The target is a bacterial SET domain-containing protein-lysine N-methyltransferase, and the binder is a 92-residue minibinder.

Target sequence: MPKPKIFTESDFDVRPSTIKGAGQGLFAKTHIREEDTIGYYTGEVIDENAFHDPERPFSAYVLWVCRTHIIIGEGPKANYTRYINHSDEPNAFLVVSHRWKSARFEALCDIAPGEEIFFNYGEDYWE
Starting binder sequence: DEEELKKIKEKVFKRLEELLKDPKITKKEAEKEVFKYWKQLIFEYAKKNGYKGHFFRFSAEVVEFANELRKTLKAMIAKFFKKNGKNYKDNQ

In silico complex, binder last:
């Protein structure tokens, strides 16, 4: 099995989404191959009690892995993956693992430089 | 949309008014109950508008609404407990 390429923030641009009203989006600066790991969703990790703390302000970026592992995609630990927008015709997908307490995005197909990256938030499963 | 967000604001204010009618309620208890309800309503709004499962990304409009409402609620609670505590500046 070939070793997966490791991407960093410099491989991506954050700029206005191609979808009107979607705010910032994530764009590839380099070629991303099908099945490449685009990145892990990172940020402040909290549990459900901390999430519901009345002193905690509302956050734009939340990824719920499980009741003991909620990722707040803000602050110095957050990365570029928080900007991936929804599409019904995605080029990426989200893999959430309760076992490994992780969430990563994988390429569903080849993604060319300049293309916006999307995954389907929708009613189907991920994992 | 703006109408659903306005309804959320109205519900949260009504809930706060009900909580503050309890003569034994503390400031911390009022905050805990109203902010639990505030977050519940906003996440229910997100679920109605297409978000599922694990990933939530809120628009700038919703985030601004949520945090402005939070600040307003904190100020209302603080003013209420100052008036019913040791603040006598409103005796005119």
């Amino acid at each position: 099995m070939p070793k997966p390429k490791i991407f960093t923030e410099s491989d991506f641009d954050v700029r206005p989404s191609t979808i009107k009203g979607a705010g910032q989006g994530l764009f590839a600066k380099t070629h991303i191959r099908e099945e490449d790991t685009i990145g892990y969703y990172t940020g402040e990790v909290i549990d459900e009690n901390a999430f519901h703390d009345p002193e905690r302000p509302f956050s734009a970026y939340v990824l719920w892995v499980c009741r003991t592992h909620i990722i707040i995609g803000e602050g110095p630990k957050a990365n570029y993956t928080r900007y991936i927008n929804h599409s019904d015709e995605p080029n990426a997908f989200l893999v959430v693992s309760h076992r490994w307490k992780s969430a990563r995005f994988e390429a569903l197909c080849d993604i060319a430089p300049g293309e916006e990256i999307f995954f389907n938030y929708g009613e189907d499963y991920w994992e | 949309d703006e109408e659903e967000l306005k309804k959320i604001k109205e519900k949260v204010f009504k809930r706060l008014e009900e909580l503050l009618k309890d003569p034994k309620i503390t400031k911390k208890e009022a905050e805990k109950e109203v902010f639990k309800y505030w977050k519940q309503l906003i996440f229910e709004y997100a679920k109605k508008n297409g978000y599922k499962g694990h990933f939530f990304r809120f628009s700038a409009e919703v985030v601004e609404f949520a945090n402005e409402l939070r600040k307003t609620l904190k100020a209302m609670i603080a003013k209420f407990f100052k008036k019913n505590g040791k603040n006598y500046k409103d005796n005119q």

Computer models, not bench experiments, supply every structure and every verdict on binding below.

I need a binder at least as good as the best design so far, which for now is the starting design. Three swaps go in together: p.Phe43Tyr on helix 2, p.Phe58Asp in a loop and p.Arg70Gln on helix 3. The binder's Phe43 packs on target Phe51 and Phe58. Its Phe58 packs on target Phe58 and Ala60 and pairs with Ala60 backbone to backbone. The Arg70 side chain hydrogen-bonds to the backbone of target Pro54 and Glu55 and packs on Pro57. Does this mutant clear the bar?

Prediction: No, it falls far short, and the best design so far stands. The model cannot place the mutant reliably, so there are no new contacts to read. One likely problem is the charge that p.Phe58Asp puts against an aromatic, nonpolar patch, but the three swaps can't be separated.

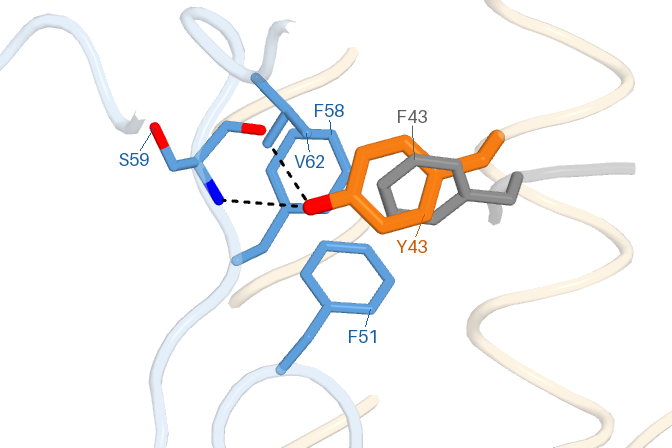
p.Phe43Tyr with target Phe51, Phe58, Ser59 and Val62; the old side chain is gray, the new one orange and the target blue. Throughout, dashed lines are the polar contacts of just the one model drawn; the description keeps to bonds found in a majority of the models.

Could you give me your verdict on p.Glu31Asp, p.Phe55Val and p.Phe56Asp together: a help, a hindrance, or neither? Glu31, on helix 2, only grazes target Pro54. Phe55, on the binder's strand, sits among target Tyr41, Leu63, Phe105, Phe119 and Tyr121. Its neighbor Phe56 pairs with target Val62 through backbone alone.

Prediction: A hindrance, plainly. Val55 keeps only Leu63 and Phe119, while Asp31 and Asp56 keep the old contacts. Nearby, Arg57 stops packing on target Tyr83, though Val63 gains Phe58. The likeliest reason is that valine is too small to fill phenylalanine's place, but this mutant alone can't prove it.

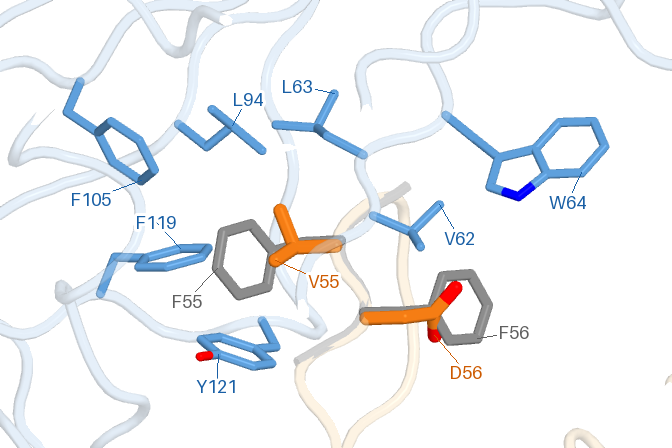
p.Phe55Val and p.Phe56Asp with target Val62, Leu63, Trp64, Leu94, Phe105, Phe119 and Tyr121.

Would a p.Phe55Leu mutant outcompete the best design so far for the target? This swap tests Phe55 and its ring of five target contacts on its own.

Prediction: No, plausibly it would lose, by a plain margin. Leu55 still packs on target Tyr41, Leu63, Phe119 and Tyr121 but gives up Phe105. Arg57 again lets go of Tyr83, while His54 gains Asp124. Leucine is greasy enough, but smaller and not aromatic, which probably costs it here.

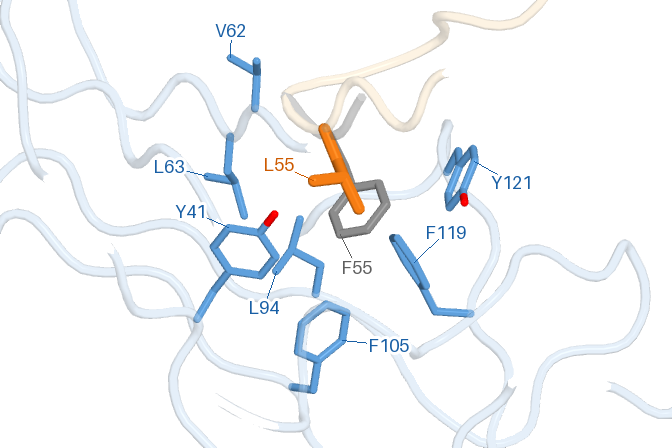
p.Phe55Leu with target Tyr41, Val62, Leu63, Leu94, Phe105, Phe119 and Tyr121.

Tell me whether p.Ile42Leu, p.Val63Phe and p.Arg70Asn leave the binder binding better or worse. Ile42, on helix 2, packs on target Phe58. Val63, on helix 3, packs on Ala60. Arg70 holds the backbone of Pro54 and Glu55 and packs on Pro57.

Prediction: Worse, by a large margin. Again the mutant has no reliable modelled position, so its contacts can't be compared. Asparagine is shorter than arginine and uncharged, so it may not replace Arg70's contacts, but any of the three swaps could be to blame.

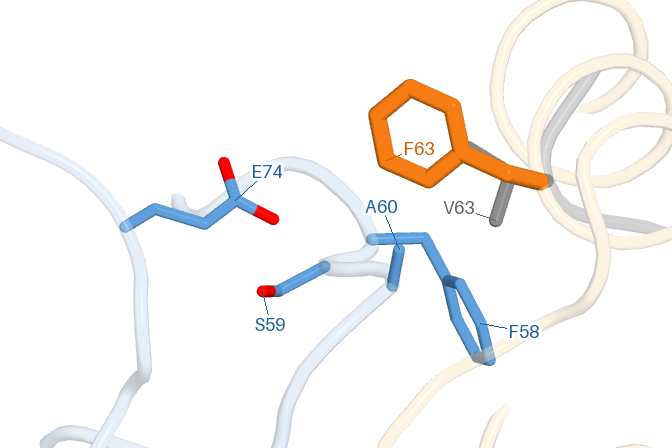
p.Val63Phe, laid onto the earlier design's pose, with target Phe58, Ser59, Ala60 and Glu74.

I need a binder at least as good as the best design so far. Does the p.Lys32Tyr mutant clear that bar? Lys32 is on helix 2, at the edge of the interface, with only a glancing contact to target Pro54.

Prediction: Yes, and it plainly surpasses it, so Tyr32 is carried forward. The new contacts are still light, to target His52 as well as Pro54. An aromatic ring may suit these neighbors better than a lysine chain, though such slight contacts don't fully explain the gain.

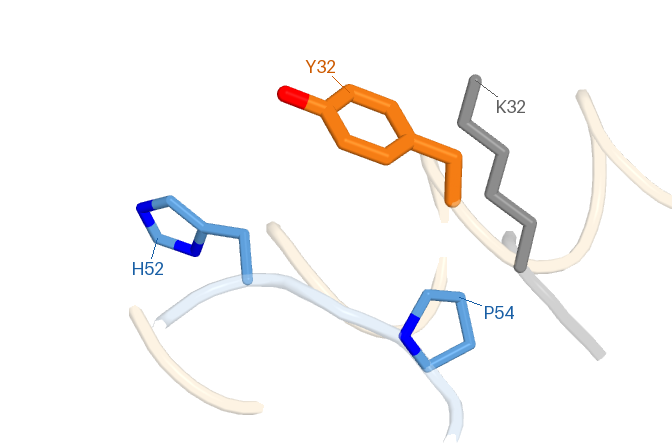
p.Lys32Tyr with target His52 and Pro54.

What is your verdict on p.Lys36Arg, p.Arg57Trp and p.Ala66Ile: a help, a hindrance, or neither? Lys36, on helix 2, lightly touches target His52. Arg57, on the strand, hydrogen-bonds through its side chain to the backbone of Gln24 and Tyr83 and to Asn85, and packs on Tyr61 and Tyr83. Ala66, on helix 3, packs on Phe58.

Prediction: A hindrance, and a large one. No dependable pose comes out of the model. Tryptophan lacks arginine's charge and can't offer as many hydrogen bonds, a likely part of the trouble, but the swaps aren't tested apart here.

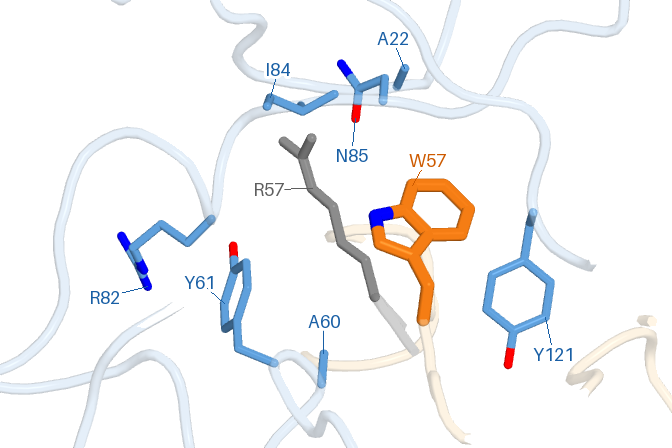
p.Arg57Trp with target Ala22, Ala60, Tyr61, Arg82, Ile84, Asn85 and Tyr121.

Would a mutant with p.Phe35Met, p.Tyr51Gln and p.Asn67Asp outcompete the best design so far? Phe35, on helix 2, packs on target Pro54. Tyr51, in a loop, currently has no steady contact. Asn67, on helix 3, packs on target Phe58 and hydrogen-bonds to its backbone.

Prediction: Yes, plausibly it would, by a plain margin, and all three swaps are carried forward. Met35 keeps Pro54, Gln51 now packs on Tyr121, and Asp67 keeps its hydrogen bond and adds Pro57. Arg70 trades its contacts with Glu55 for packing on Arg56. Glu31 also no longer sits near the like-charged Glu55, which may help, but credit can't be divided.

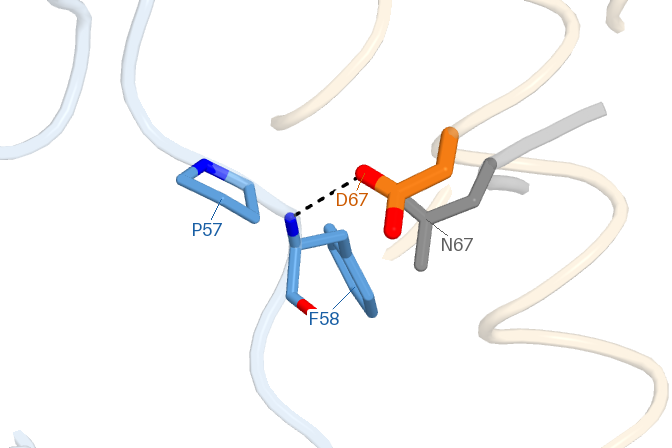
p.Asn67Asp with target Pro57 and Phe58.

Tell me whether p.His54Pro with p.Lys83Glu leaves the binder binding better or worse. His54, in the loop before the strand, pairs with target Trp64 backbone to backbone, packs on Trp64, Asp124 and Trp126, and hydrogen-bonds to Asp124 through both side chain and backbone. Lys83, late on helix 3, has no steady contact.

Prediction: Better, plainly, and both swaps are carried forward. The binder's Pro54 keeps the Trp64 pairing and all three packing partners, and adds Leu63 and Leu94, but loses the bonds to Asp124. Nonpolar proline probably suits these greasy neighbors. Glu83 still touches nothing, so its share is unknown.

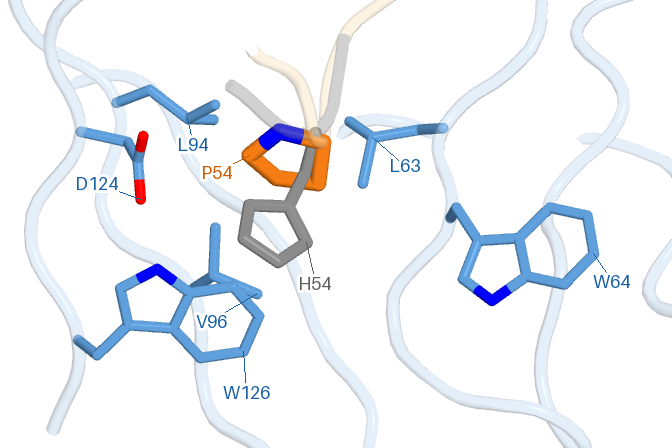
p.His54Pro with target Leu63, Trp64, Leu94, Val96, Asp124 and Trp126.

I need a binder at least as good as the best design so far. Does p.Ala66Val clear that bar? The small Ala66 packs on target Phe58 from helix 3.

Prediction: No, it falls plainly short. Val66 packs on the same Phe58, so the contacts don't explain the loss. The extra bulk may crowd a tight spot.

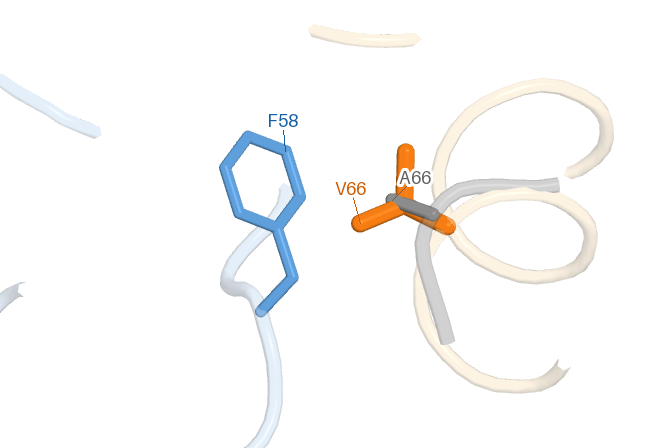
p.Ala66Val with target Phe58.

Your verdict, please, on p.Glu33Arg, p.Phe43Ile and p.Thr72Ile: a help, a hindrance, or neither? Phe43 now packs on target Phe51. Glu33, on helix 2, and Thr72, on helix 3, have no steady contact.

Prediction: A hindrance, plainly. Ile43 loses the hold on Phe51, and the other two still touch nothing. Losing an aromatic partner for Phe51 is the likeliest cause, though not an isolated one.

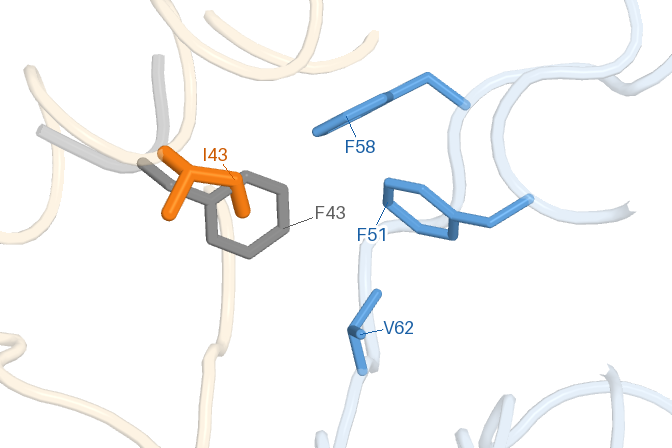
p.Phe43Ile with target Phe51, Phe58 and Val62.

Would a p.Lys86Arg mutant outcompete the best design so far? Lys86 lies near the end of helix 3, out of reach of the target.

Prediction: Plausibly not; they look evenly matched, and the best design so far is kept. Arg86 doesn't reach the target either, and the positive charge is unchanged, so little difference is expected.

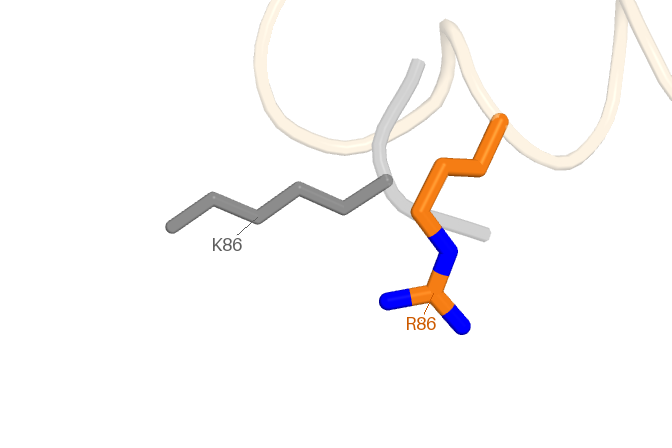
p.Lys86Arg, with no target residue close enough to be drawn.

Tell me whether p.Phe43Ile and p.Ala66Val together leave the binder binding better or worse. Phe43 packs on target Phe51, and Ala66 on target Phe58.

Prediction: Worse, by a large margin. Ile43 has no steady contact, while Val66 keeps Phe58. The binder's Trp38 also loses Phe58, and its Pro54 loses Trp126. p.Ala66Val alone is a plain loss, so p.Phe43Ile probably adds harm of its own.

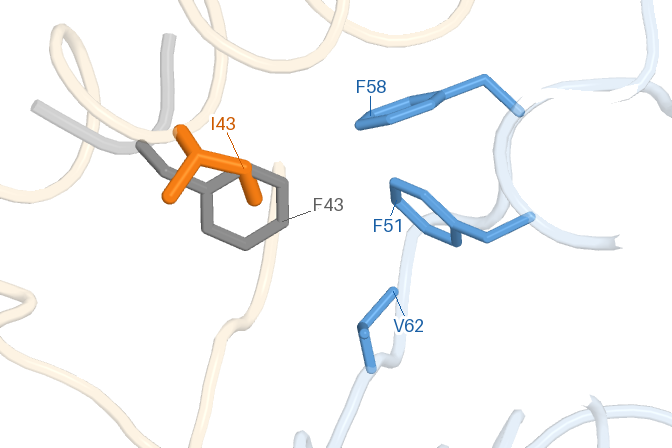
p.Phe43Ile with target Phe51, Phe58 and Val62, in the mutant that also carries p.Ala66Val.

I need a binder at least as good as the best design so far. Does p.Arg57Phe clear that bar? This swap tests Arg57 alone, with its side-chain hydrogen bonds to Asn85 and to the backbone of Gln24 and Tyr83, and its packing on Tyr61 and Tyr83.

Prediction: No, it falls plainly short. Phe57 keeps only the packing on Tyr61. Asp67 regains Phe58, but Lys52 loses Gly122. Phenylalanine can't make arginine's side-chain hydrogen bonds, the likely reason for the loss.

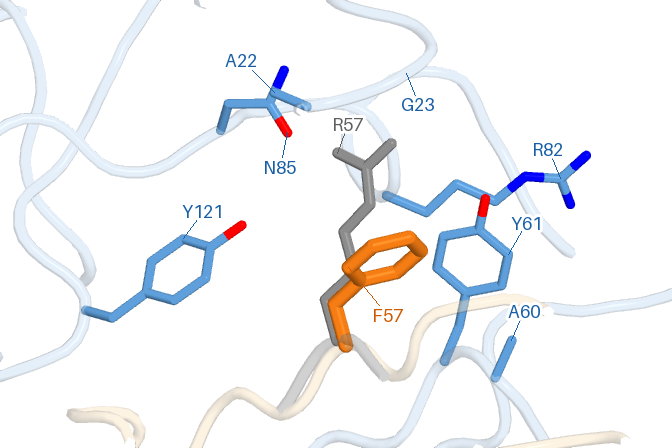
p.Arg57Phe with target Ala22, Gly23, Ala60, Tyr61, Arg82, Asn85 and Tyr121.

What is your verdict on p.Phe55Leu with p.Ala66Val: a help, a hindrance, or neither? Phe55 still packs on target Tyr41, Leu63, Phe105, Phe119 and Tyr121, and Ala66 on Phe58.

Prediction: A hindrance, and a large one. Leu55 drops Phe105 and Tyr121, and Arg57 loses both its bond to the Tyr83 backbone and its packing there. The binder's Pro54 gains Val96, and Val66 keeps Phe58. Each swap alone is a predicted loss, so the harm plausibly adds up.

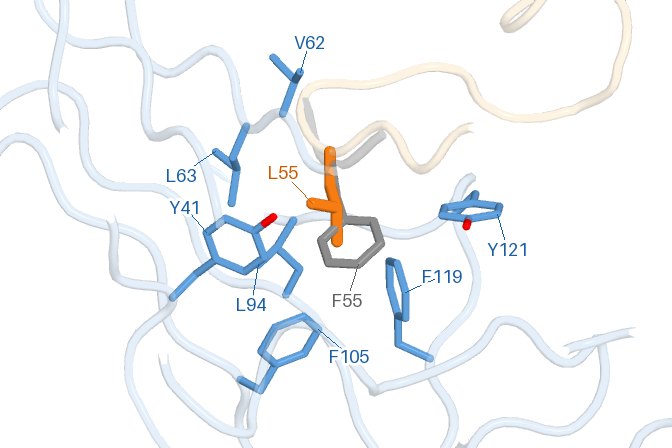
p.Phe55Leu with target Tyr41, Val62, Leu63, Leu94, Phe105, Phe119 and Tyr121, in the mutant that also carries p.Ala66Val.

Would a mutant with p.Phe55Ile and p.Arg57Leu outcompete the best design so far? The swaps replace the strand's aromatic anchor and its hydrogen-bonding arginine, whose contacts are as before.

Prediction: No, plausibly it would lose, by a plain margin. Ile55 swaps Tyr121 for Leu94 and keeps the rest. Leu57 retains only Tyr61. Lys52 loses Gly122, and the binder's Pro54 no longer packs on Trp64. The lost hydrogen bonds of Arg57 probably matter, but the two swaps can't be told apart.

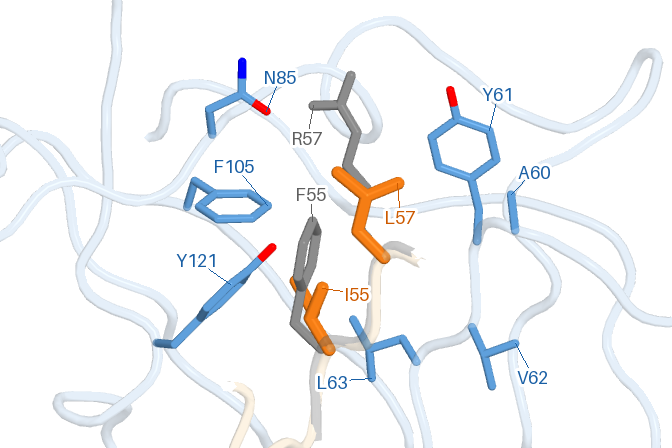
p.Phe55Ile and p.Arg57Leu with target Ala60, Tyr61, Val62, Leu63, Asn85, Phe105 and Tyr121.

Tell me whether p.Gln51His leaves the binder binding better or worse. Gln51, in the loop ahead of the strand, packs on target Tyr121.

Prediction: Worse, plainly. His51 still packs on Tyr121, but Lys39 loses target Phe58 and Phe55 loses Leu63. Why this swap would disturb them isn't clear from the contacts.

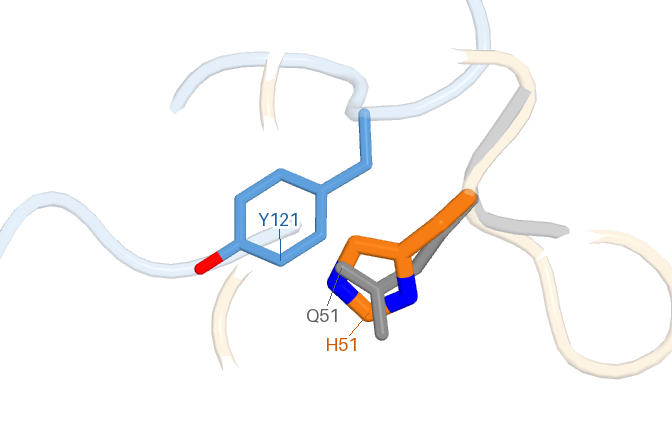
p.Gln51His with target Tyr121.

The overall best is therefore the design carrying p.Lys32Tyr, p.Phe35Met, p.Tyr51Gln, p.His54Pro, p.Asn67Asp and p.Lys83Glu, predicted to bind far better than the start.

Final binder sequence: DEEELKKIKEKVFKRLEELLKDPKITKKEAEYEVMKYWKQLIFEYAKKNGQKGPFFRFSAEVVEFADELRKTLKAMIAKFFKENGKNYKDNQ

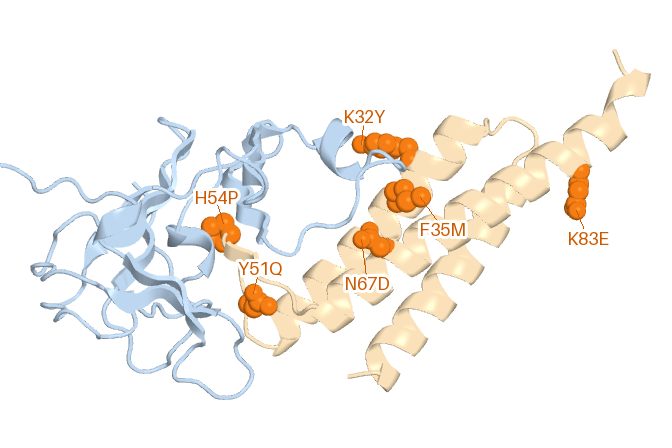
The whole final complex, with the target pale blue, the binder pale orange and the side chains that differ from the start as orange spheres.

What does this target want from a binder? The predictions favor a strand with phenylalanine at 55, filling the pocket lined by target Tyr41, Leu63, Phe105, Phe119 and Tyr121; leucine alone there is a loss, and valine and isoleucine appear only in losing combinations. They favor arginine at 57, bonding to Gln24, Tyr83 and Asn85; avoid greasy replacements. Proline at 54 seems to suit the target's Leu63, Trp64, Leu94 and Trp126, though it arrives with p.Lys83Glu.

On the helices, keep position 66 small beside target Phe58, since valine there is a predicted loss. Phenylalanine at 43 looks worth keeping against Phe51, and arginine at 70 near Pro54 and Arg56, but neither is tested alone. Tyrosine at 32 is favored by itself, and in the final model it packs on His52 and hydrogen-bonds to Asn49. Methionine at 35, glutamine at 51 and aspartate at 67 are favored as a set; of these, only glutamine is tested further, and histidine in its place does worse. Far from the target, as at 86, a like-for-like swap is expected to change little.